# Mutating a minibinder against a CGNR zinc finger

The target was the CGNR zinc finger from Streptomyces.

Target sequence: MSEARRRGGAEAWARWAVATGLLTAERVDALLRAETADSTPSDAAIAALIDFRAALWPVLDALVDDHEPPAGEWEALRRNMVLAREAAVLPPAFPLRWQPGTDHLDDLRHALALRTEDLLSGDGLGRVRRCEGPGCGWFFLDRSRSGTRRWCSSQDCDNRDRARRHYSRARQRG

Starting binder: NKEEIIKALERILEEVPKGNFKIDRFMFLILQREYGITKSQGKKMKELIEKFKKKEISKEEALSEFKKFLRSQ

In silico complex, binder last:
């Protein structure tokens, strides 16, 4: 895989981390500058992040559906949380805040793992929902009084669903 | 508070043009927990981010519309 393609993947995921608030822009800029000196660990770090995110989907699906999480993905969650805590720094201040501290792109995965642990240890998990729109599937926290509303408007999801149905029918005919 | 939520949207809009950016299934759950955004605020952010990605509105227009939305709540 070319260096330019590899850098583009790392940049895209680093920007995702800034947008979600997992890391500051300043921290991400520093991580990306450090990566210009050693590119092989960058590929491994991004692959590990992608794998960890993929394991989160079934765990969150199980939460929403009130099912036991699948064993493999649960183990991946546990392992990533342990790795993140082992690599983290703990500033000597109150309240305690574990922070990613490898100063490497692994901090993307570690920041996500630490934030996920906080999320899943917190109150209000019974209000986590999954958007029912076709092709959407976004997780969100339902703060409505009834606790039964879904997030996506039917108009937004209807447009995407119509496009997908048309594409599928065209392929089947052809 | 409203100022932090506006800053969160601005941060997202600044990152969109810098690379391949996708709104993740997980993203708004994290934002809701961290910044306390409501369901309707999250839906509005998603709408504005998508319009901005499609170049249907500018960053300034997106922030202005979001501020107007927040005032109506």
């Amino acid at each position: 895989m070319s260096e330019a393609r590899r850098r583009g993947g790392a940049e895209a995921w680093a920007r995702w981390a800034v947008a979600t608030g997992l890391l500051t822009a300043e921290r991400v800029d520093a991580l990306l500058r450090a990566e210009t000196a050693d590119s092989t660990p960058s590929d491994a770090a991004i692959a590990a992040l992608i794998d960890f995110r993929a394991a989160l989907w079934p765990v969150l699906d199980a939460l929403v559906d009130d099912h036991e999480p699948p064993a493999g993905e649960w183990e991946a969650l546990r392992r990533n949380m342990v790795l993140a805590r082992e690599a983290a720094v703990l500033p000597p201040a109150f309240p305690l805040r574990w922070q990613p501290g490898t100063d490497h792109l692994d901090d993307l995965r570690h920041a996500l793992a630490l934030r996920t642990e906080d999320l899943l240890s917190g109150d209000g998990l019974g209000r986590v929902r999954r958007c029912e729109g076709p092709g959407c599937g976004w997780f969100f926290l339902d703060r409505s009084r009834s606790g039964t509303r879904r997030w996506c408007s039917s108009q937004d999801c209807d447009n995407r669903d119509r496009a997908r149905r048309h594409y599928s029918r065209a392929r089947q005919r052809g | 508070n409203k100022e932090e939520i506006i800053k969160a949207l601005e941060r997202i809009l600044e990152e969109v043009p810098k690379g391949n950016f996708k709104i993740d299934r997980f993203m708004f759950l994290i934002l809701q927990r961290e910044y306390g955004i409501t369901k309707s605020q999250g839906k509005k952010m998603k709408e504005l981010i998508e319009k901005f990605k499609k170049k249907e509105i500018s960053k300034e227009e997106a922030l202005s519309e979001f501020k107007k939305f927040l005032r109506s709540q």

All structures and binding outcomes described here were computed, and none was measured in an experiment.

## The binder's first two helices and the loop between them

Round 1 introduced F26→A + F28→I + E34→D + Y35→H into the binder's second helix. The starting design, which served as the reference, could not be placed reliably on the target, so its residues had no assignable contacts. The variant ranked worse, and its placement was also uncertain. Removing three large aromatic side chains may have cost useful nonpolar surface, but no single mutation could be blamed.

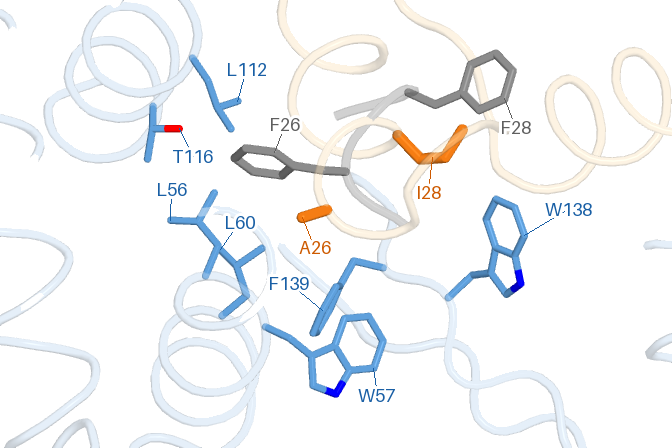
Binder F26→A + F28→I near target W57, L112 and W138, with old side chains in gray, new ones in orange and target residues in blue. Dashes in these pictures mark polar contacts in a single prediction; the text goes by what most predictions agree on, which may be fewer bonds.

Round 2 tried K18→W in the first helix, replacing a lysine with no known partner. The mutation was predicted to be neutral and was not kept. Adding a large aromatic ring left the binding mode unresolved.

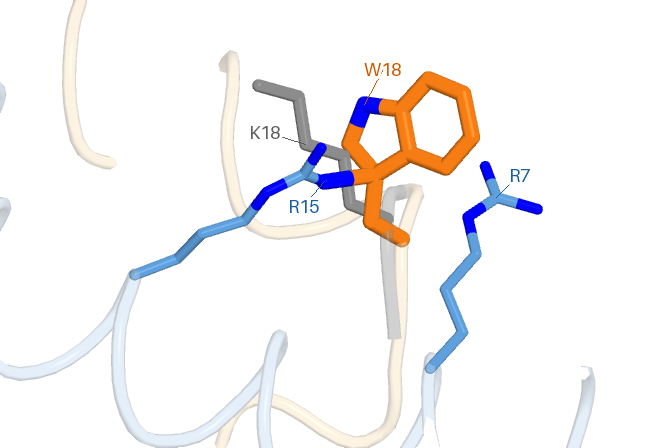
Binder K18→W beside target R7 and R15, with the old binder laid onto the new pose.

In round 3, I12→V trimmed a carbon from another first-helix residue whose contacts were unknown. The ranking stayed about the same, and the reference stood. No dependable pose emerged, and the change may have been too conservative to matter.

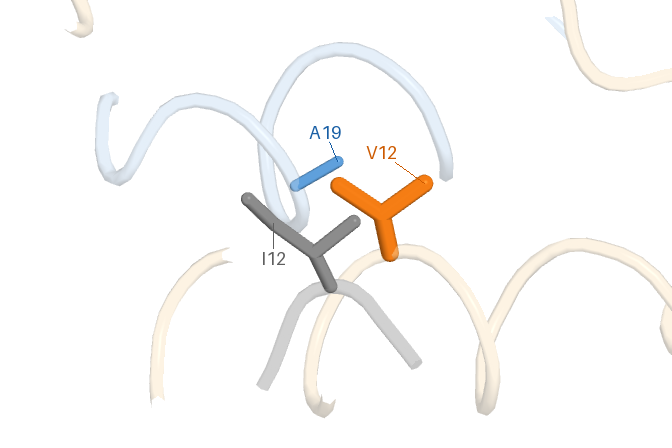
Binder I12→V beside target A19.

Round 4 made D24→Y, at a loop aspartate just before the second helix, again without established contacts. The result was a predicted loss. The variant's placement was too uncertain to explain it, although an aspartate in such a spot can stabilize the start of a helix, which tyrosine does poorly.

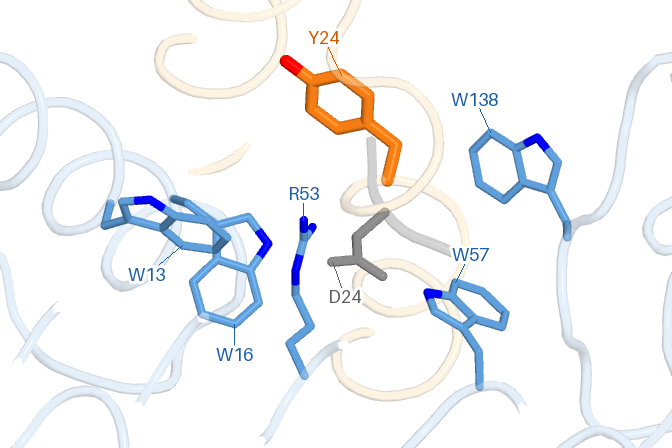
Binder D24→Y with target W16, R53 and W57.

Round 5 put L31→P into the second helix, where the leucine had no defined partner. This was predicted to diminish binding, and the pose remained unsettled. Proline lacks the backbone NH needed for helical hydrogen bonding, so it may have distorted the helix as well as removing nonpolar surface.

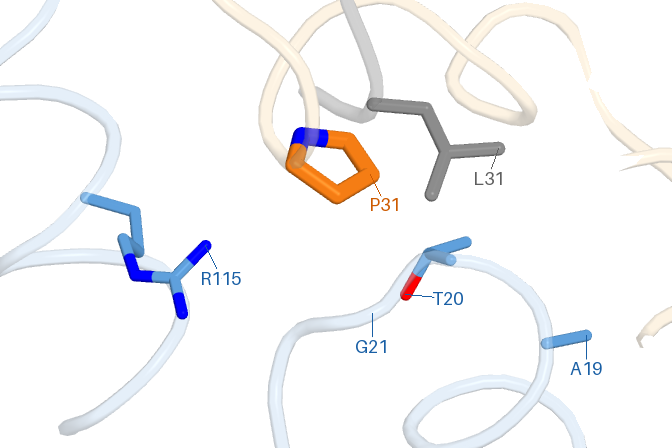
Binder L31→P near target A19, T20 and R115.

Round 6 changed the neighbouring residue, equally unplaced, with I30→R. The modelled interaction got weaker, so the starting design remained the reference. There were no trustworthy contacts to interpret, but a charged side chain may have suited this position less than a hydrophobic one.

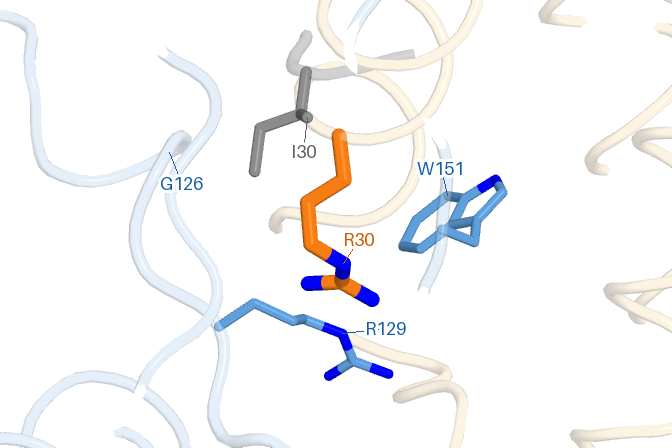
Binder I30→R with target G126, R129 and W151, the old binder laid onto the new pose.

## Around target W151, W138 and the R15–T20 helix

Round 7 tested K43→A in the binder's third helix, at a lysine with no assignable contacts. The variant ranked better and became the reference. It had a well-defined pose, in which binder A43 rested against target W151. Replacing a long, charged side chain with a methyl group may have let the helix approach the ring, and alanine's preference for helices could also have helped.

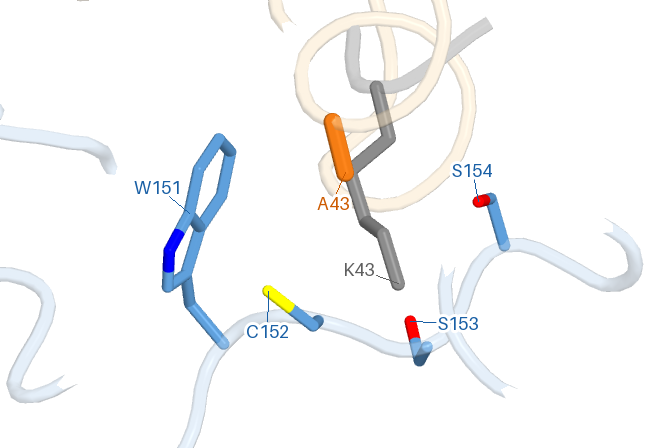
Binder K43→A beside target W151, C152 and S153.

Round 8 made L31→E, at a leucine that now lay against target T20. A large predicted loss followed, and the binder could no longer be placed with confidence. Glutamate probably paid a price for bringing charge into a partly buried contact. Like proline earlier, it removed the leucine's nonpolar bulk.

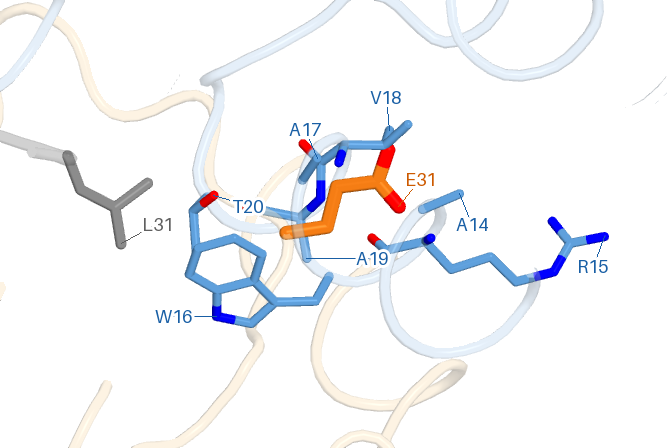
Binder L31→E near target A19 and T20, with the variant laid onto the earlier design's pose.

Round 9 reversed a charge in the first helix with E15→R. The binder's glutamate had been in contact with target R15. The variant ranked far worse and had no reliable pose. Repulsion was the likely cause, since a positive side chain now occupied a position that had faced the target's arginine.

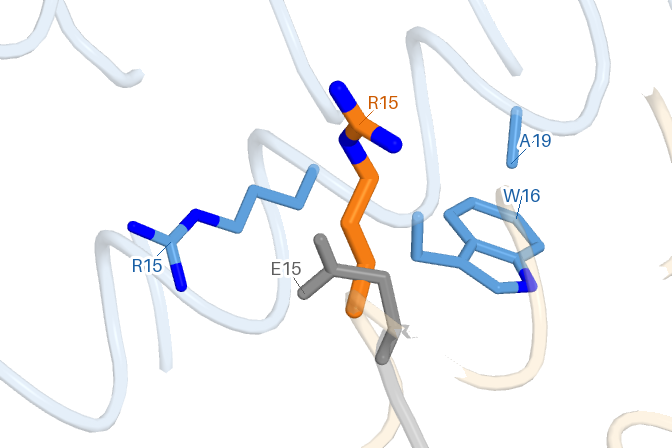
Binder E15→R with target R15, W16 and A19.

In round 10, F28→D replaced a second-helix phenylalanine that leaned on target W138. The mutation was predicted to be strongly deleterious, and the binding mode became uncertain. Aspartate is short, charged and a poor helix former, so it plausibly failed both to cover the tryptophan and to support the helix.

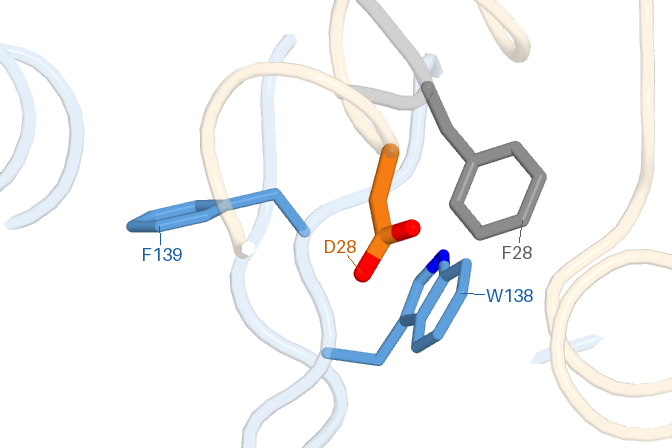
Binder F28→D beside target W138 and F139.

## Contacts along target A12–V18 and near F140

Round 11 made G19→A in the loop after the binder's first helix, where the glycine had no consistent contact with the target. This was predicted to boost binding, and it joined K43→A in the reference. The new alanine touched target A12 and R15. Elsewhere, binder E15 gained contact with target V18, binder M27 with target A19, and binder I30 with target R115. Binder F26, L31 and A43 lost their respective contacts with target L60, T20 and W151.

The methyl group may have filled a small gap and stiffened the loop, shifting how the binder sat. The shift also suggested that direct contact between binder A43 and target W151 was dispensable.

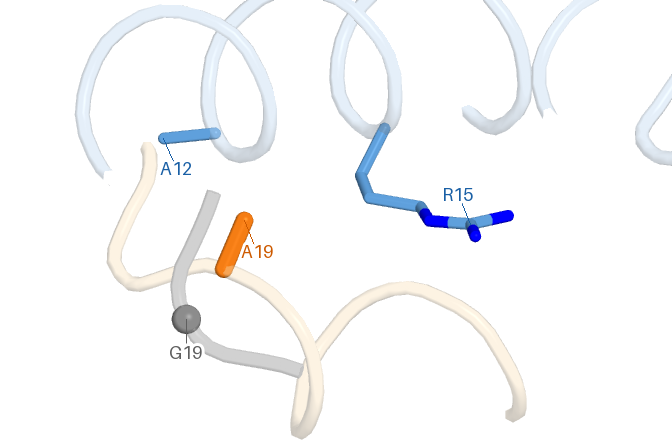
Binder G19→A beside target A12 and R15, with the old binder laid onto the new pose.

Round 12 combined E15→D + F21→V + K39→N + E47→A. Binder E15 had formed a salt bridge with target R15 and touched V18, while the binder's loop residue F21 lay against target W16 and A19. In the third helix, binder K39 met target F140 and S153 and paired with D142, whereas binder E47 had no lasting partner. The combination ranked worse and was dropped.

Binder D15 kept the salt bridge but lost target V18, and binder V21 touched target A12 and W16 but not A19. Binder N39 hydrogen-bonded to the backbone of target L141 and R143 and contacted R149. Among other shifts, binder R11 lost its hydrogen bond to target V18, and binder E50 came near the similarly negative target D156. Shorter side chains may have loosened the fit, but their separate effects could not be resolved.

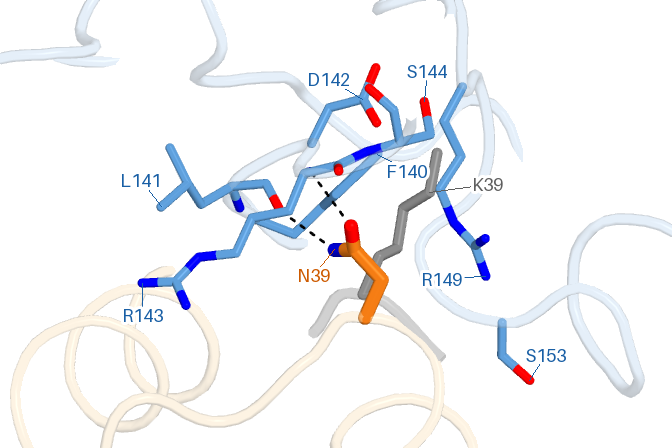
Binder K39→N with target F140, L141, D142, R143 and R149.

Round 13 applied R11→G to the first helix. The arginine had lain against target V18 and donated a hydrogen bond to its backbone. The modelled interaction got much weaker, leaving no dependable pose. Glycine removed the side chain responsible for those contacts, and its flexibility may also have destabilized the helix.

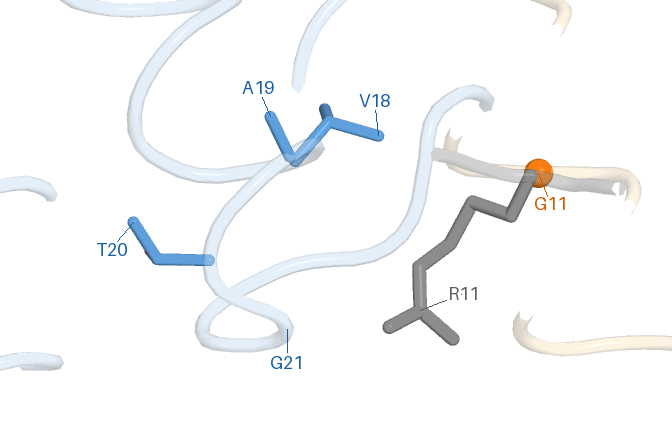
Binder R11→G near target V18, A19 and T20.

Round 14 replaced the same arginine, with its packing and hydrogen bond to target V18, through R11→L. This gave a predicted loss, though a smaller one than glycine had. Leucine still touched target V18 but could not supply the hydrogen bond, and binder I30 lost contact with target R115. Together, these rounds suggested that the arginine's nonpolar stem and polar tip both contributed.

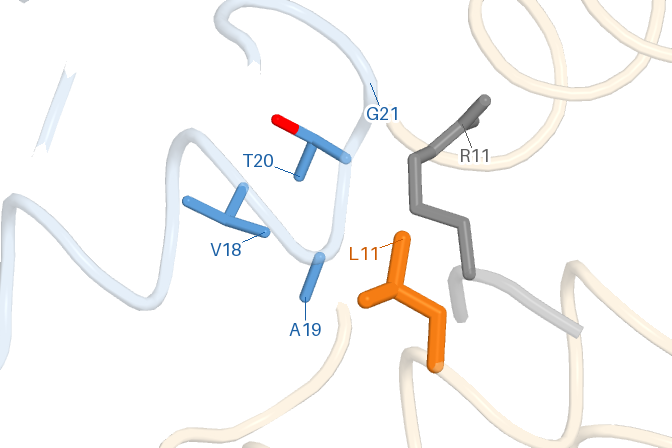
Binder R11→L near target V18, A19 and T20.

## The target surface around W57, R115 and F140

Round 15 introduced N20→G + R25→Q + F26→L + I30→L. The binder's loop residue N20 had no persistent contact. In the second helix, binder R25 lay against target W57 and F139, hydrogen-bonded to the backbone of G137 and F139, and formed a salt bridge with D61, while sitting near the target's positive R130. Binder F26 touched target L56, W57 and L112, and binder I30 touched target R115. The result was a large predicted gain, and all four mutations entered the reference.

Binder Q25 nestled against target W57 and W138 and hydrogen-bonded to the F139 backbone. Binder L26 fitted among target W16, R53, W57 and L112, binder L30 reached target T20 as well as R115, and binder G20 only grazed target A12. Binder A19, F21 and M27 gained contacts with target E11, A12 and W16 respectively, while binder L29 lost target V128.

Glutamine may have relieved repulsion from target R130, and the leucines may have fitted the hydrophobic surface more closely. Because the mutations arrived together, none could take the credit alone.

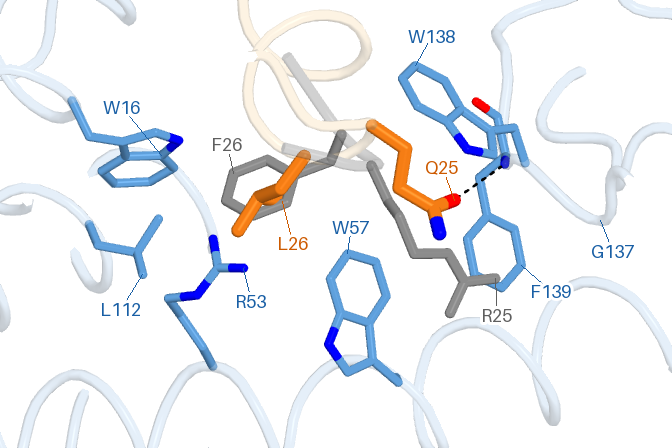
Binder R25→Q + F26→L among target W16, R53, W57, L112, W138 and F139.

Round 16 tested R33→Q in the second helix. The arginine had formed a salt bridge with target D118, hydrogen-bonded to the backbone of D118 and D123, and touched L119. The variant ranked about level with the reference and was not adopted. Glutamine kept the L119 contact and both touched and hydrogen-bonded to target R115, while binder K39 lost its hydrogen bond to target W151. The new interactions may have roughly offset the lost ones.

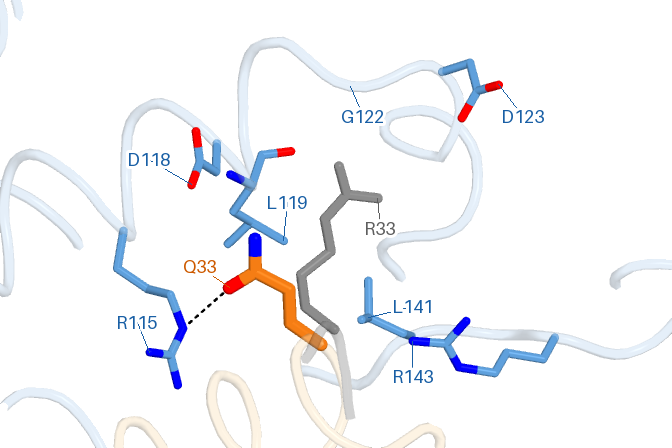
Binder R33→Q with target R115, D118, L119 and D123.

Round 17 made K39→L in the third helix. In this reference, the lysine lay against target F140 and C152, hydrogen-bonded to the W151 backbone, and sat near the positive R149. Predicted binding was essentially unchanged, and the lysine stayed. Leucine contacted target F140, R149 and C152, so retained packing and reduced repulsion may have balanced the missing hydrogen bond.

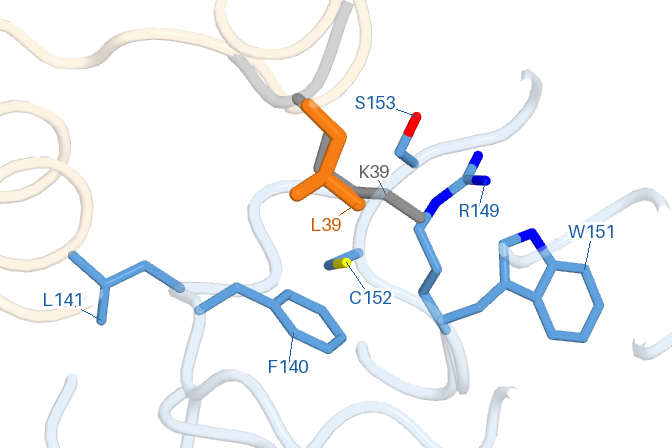
Binder K39→L beside target F140, R149, W151 and C152.

Round 18 combined G20→W + L30→H + Q32→R + G36→D across the second helix and its flanking loops. Binder G20 and G36 had only brushed target A12 and R143 respectively, and binder L30 rested on target T20 and R115. Binder Q32 touched target L141 and hydrogen-bonded to its backbone, while its own backbone bonded to target R143. The set was predicted to diminish binding sharply and was discarded.

No reliable pose remained to show which mutation mattered. Histidine at binder position 30 may have been too polar, as arginine may have been earlier, but replacing the loop glycines or placing a positive charge near target R143 could also have been responsible.

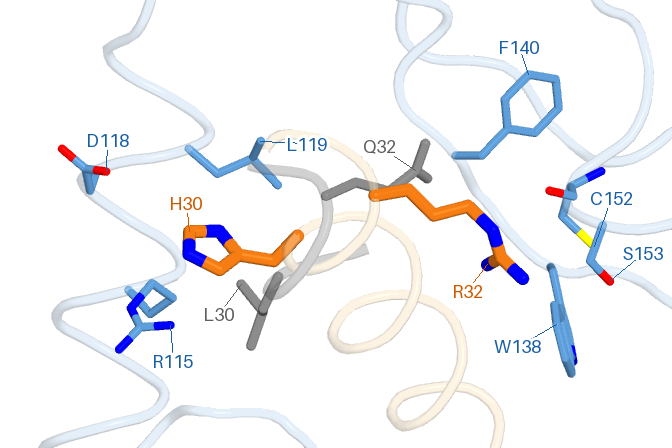
Binder L30→H + Q32→R with target R115, D118, L119 and F140.

## The interface as a whole

The best design was the reference from round 15, which ranked far better than the start and carried G19→A + N20→G + R25→Q + F26→L + I30→L + K43→A.

Final binder: NKEEIIKALERILEEVPKAGFKIDQLMFLLLQREYGITKSQGAKMKELIEKFKKKEISKEEALSEFKKFLRSQ

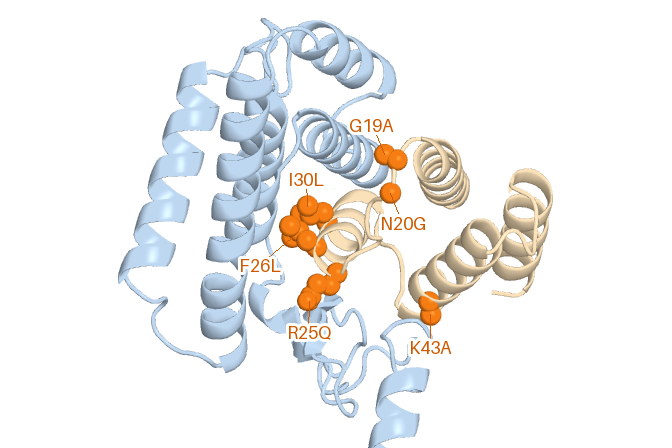
The final complex, with the target in pale blue, the binder in pale orange and side chains that differ from the start as orange spheres.

The predictions favored a hydrophobic face on the binder's second helix. Binder L26, M27, L29, L30 and L31 together covered target W16, T20, W57, L60, L112 and L119. Beside them, the neutral polar side chains of binder Q25 and Q32 hydrogen-bonded to the target's strand backbone at F139 and L141, and binder D24 paired with target R53. Several of these roles rested on modelled contacts or combined mutations rather than isolated tests.

Along the target's A12–T20 helix, the predictions favored arginine at binder position 11 to reach the backbone, glutamate at 15 to pair with target R15, and alanine at 19 for a close fit, with binder F21 covering target W16. Alanine was also preferred to lysine at binder position 43. Binder positions 33 and 39 were more tolerant, accepting glutamine and leucine respectively.

The changes to avoid, by these predictions, were positive charge at binder positions 15 and 30, negative charge at 28 and 31, tyrosine at 24, proline at 31, and loss of the arginine at 11, especially to glycine.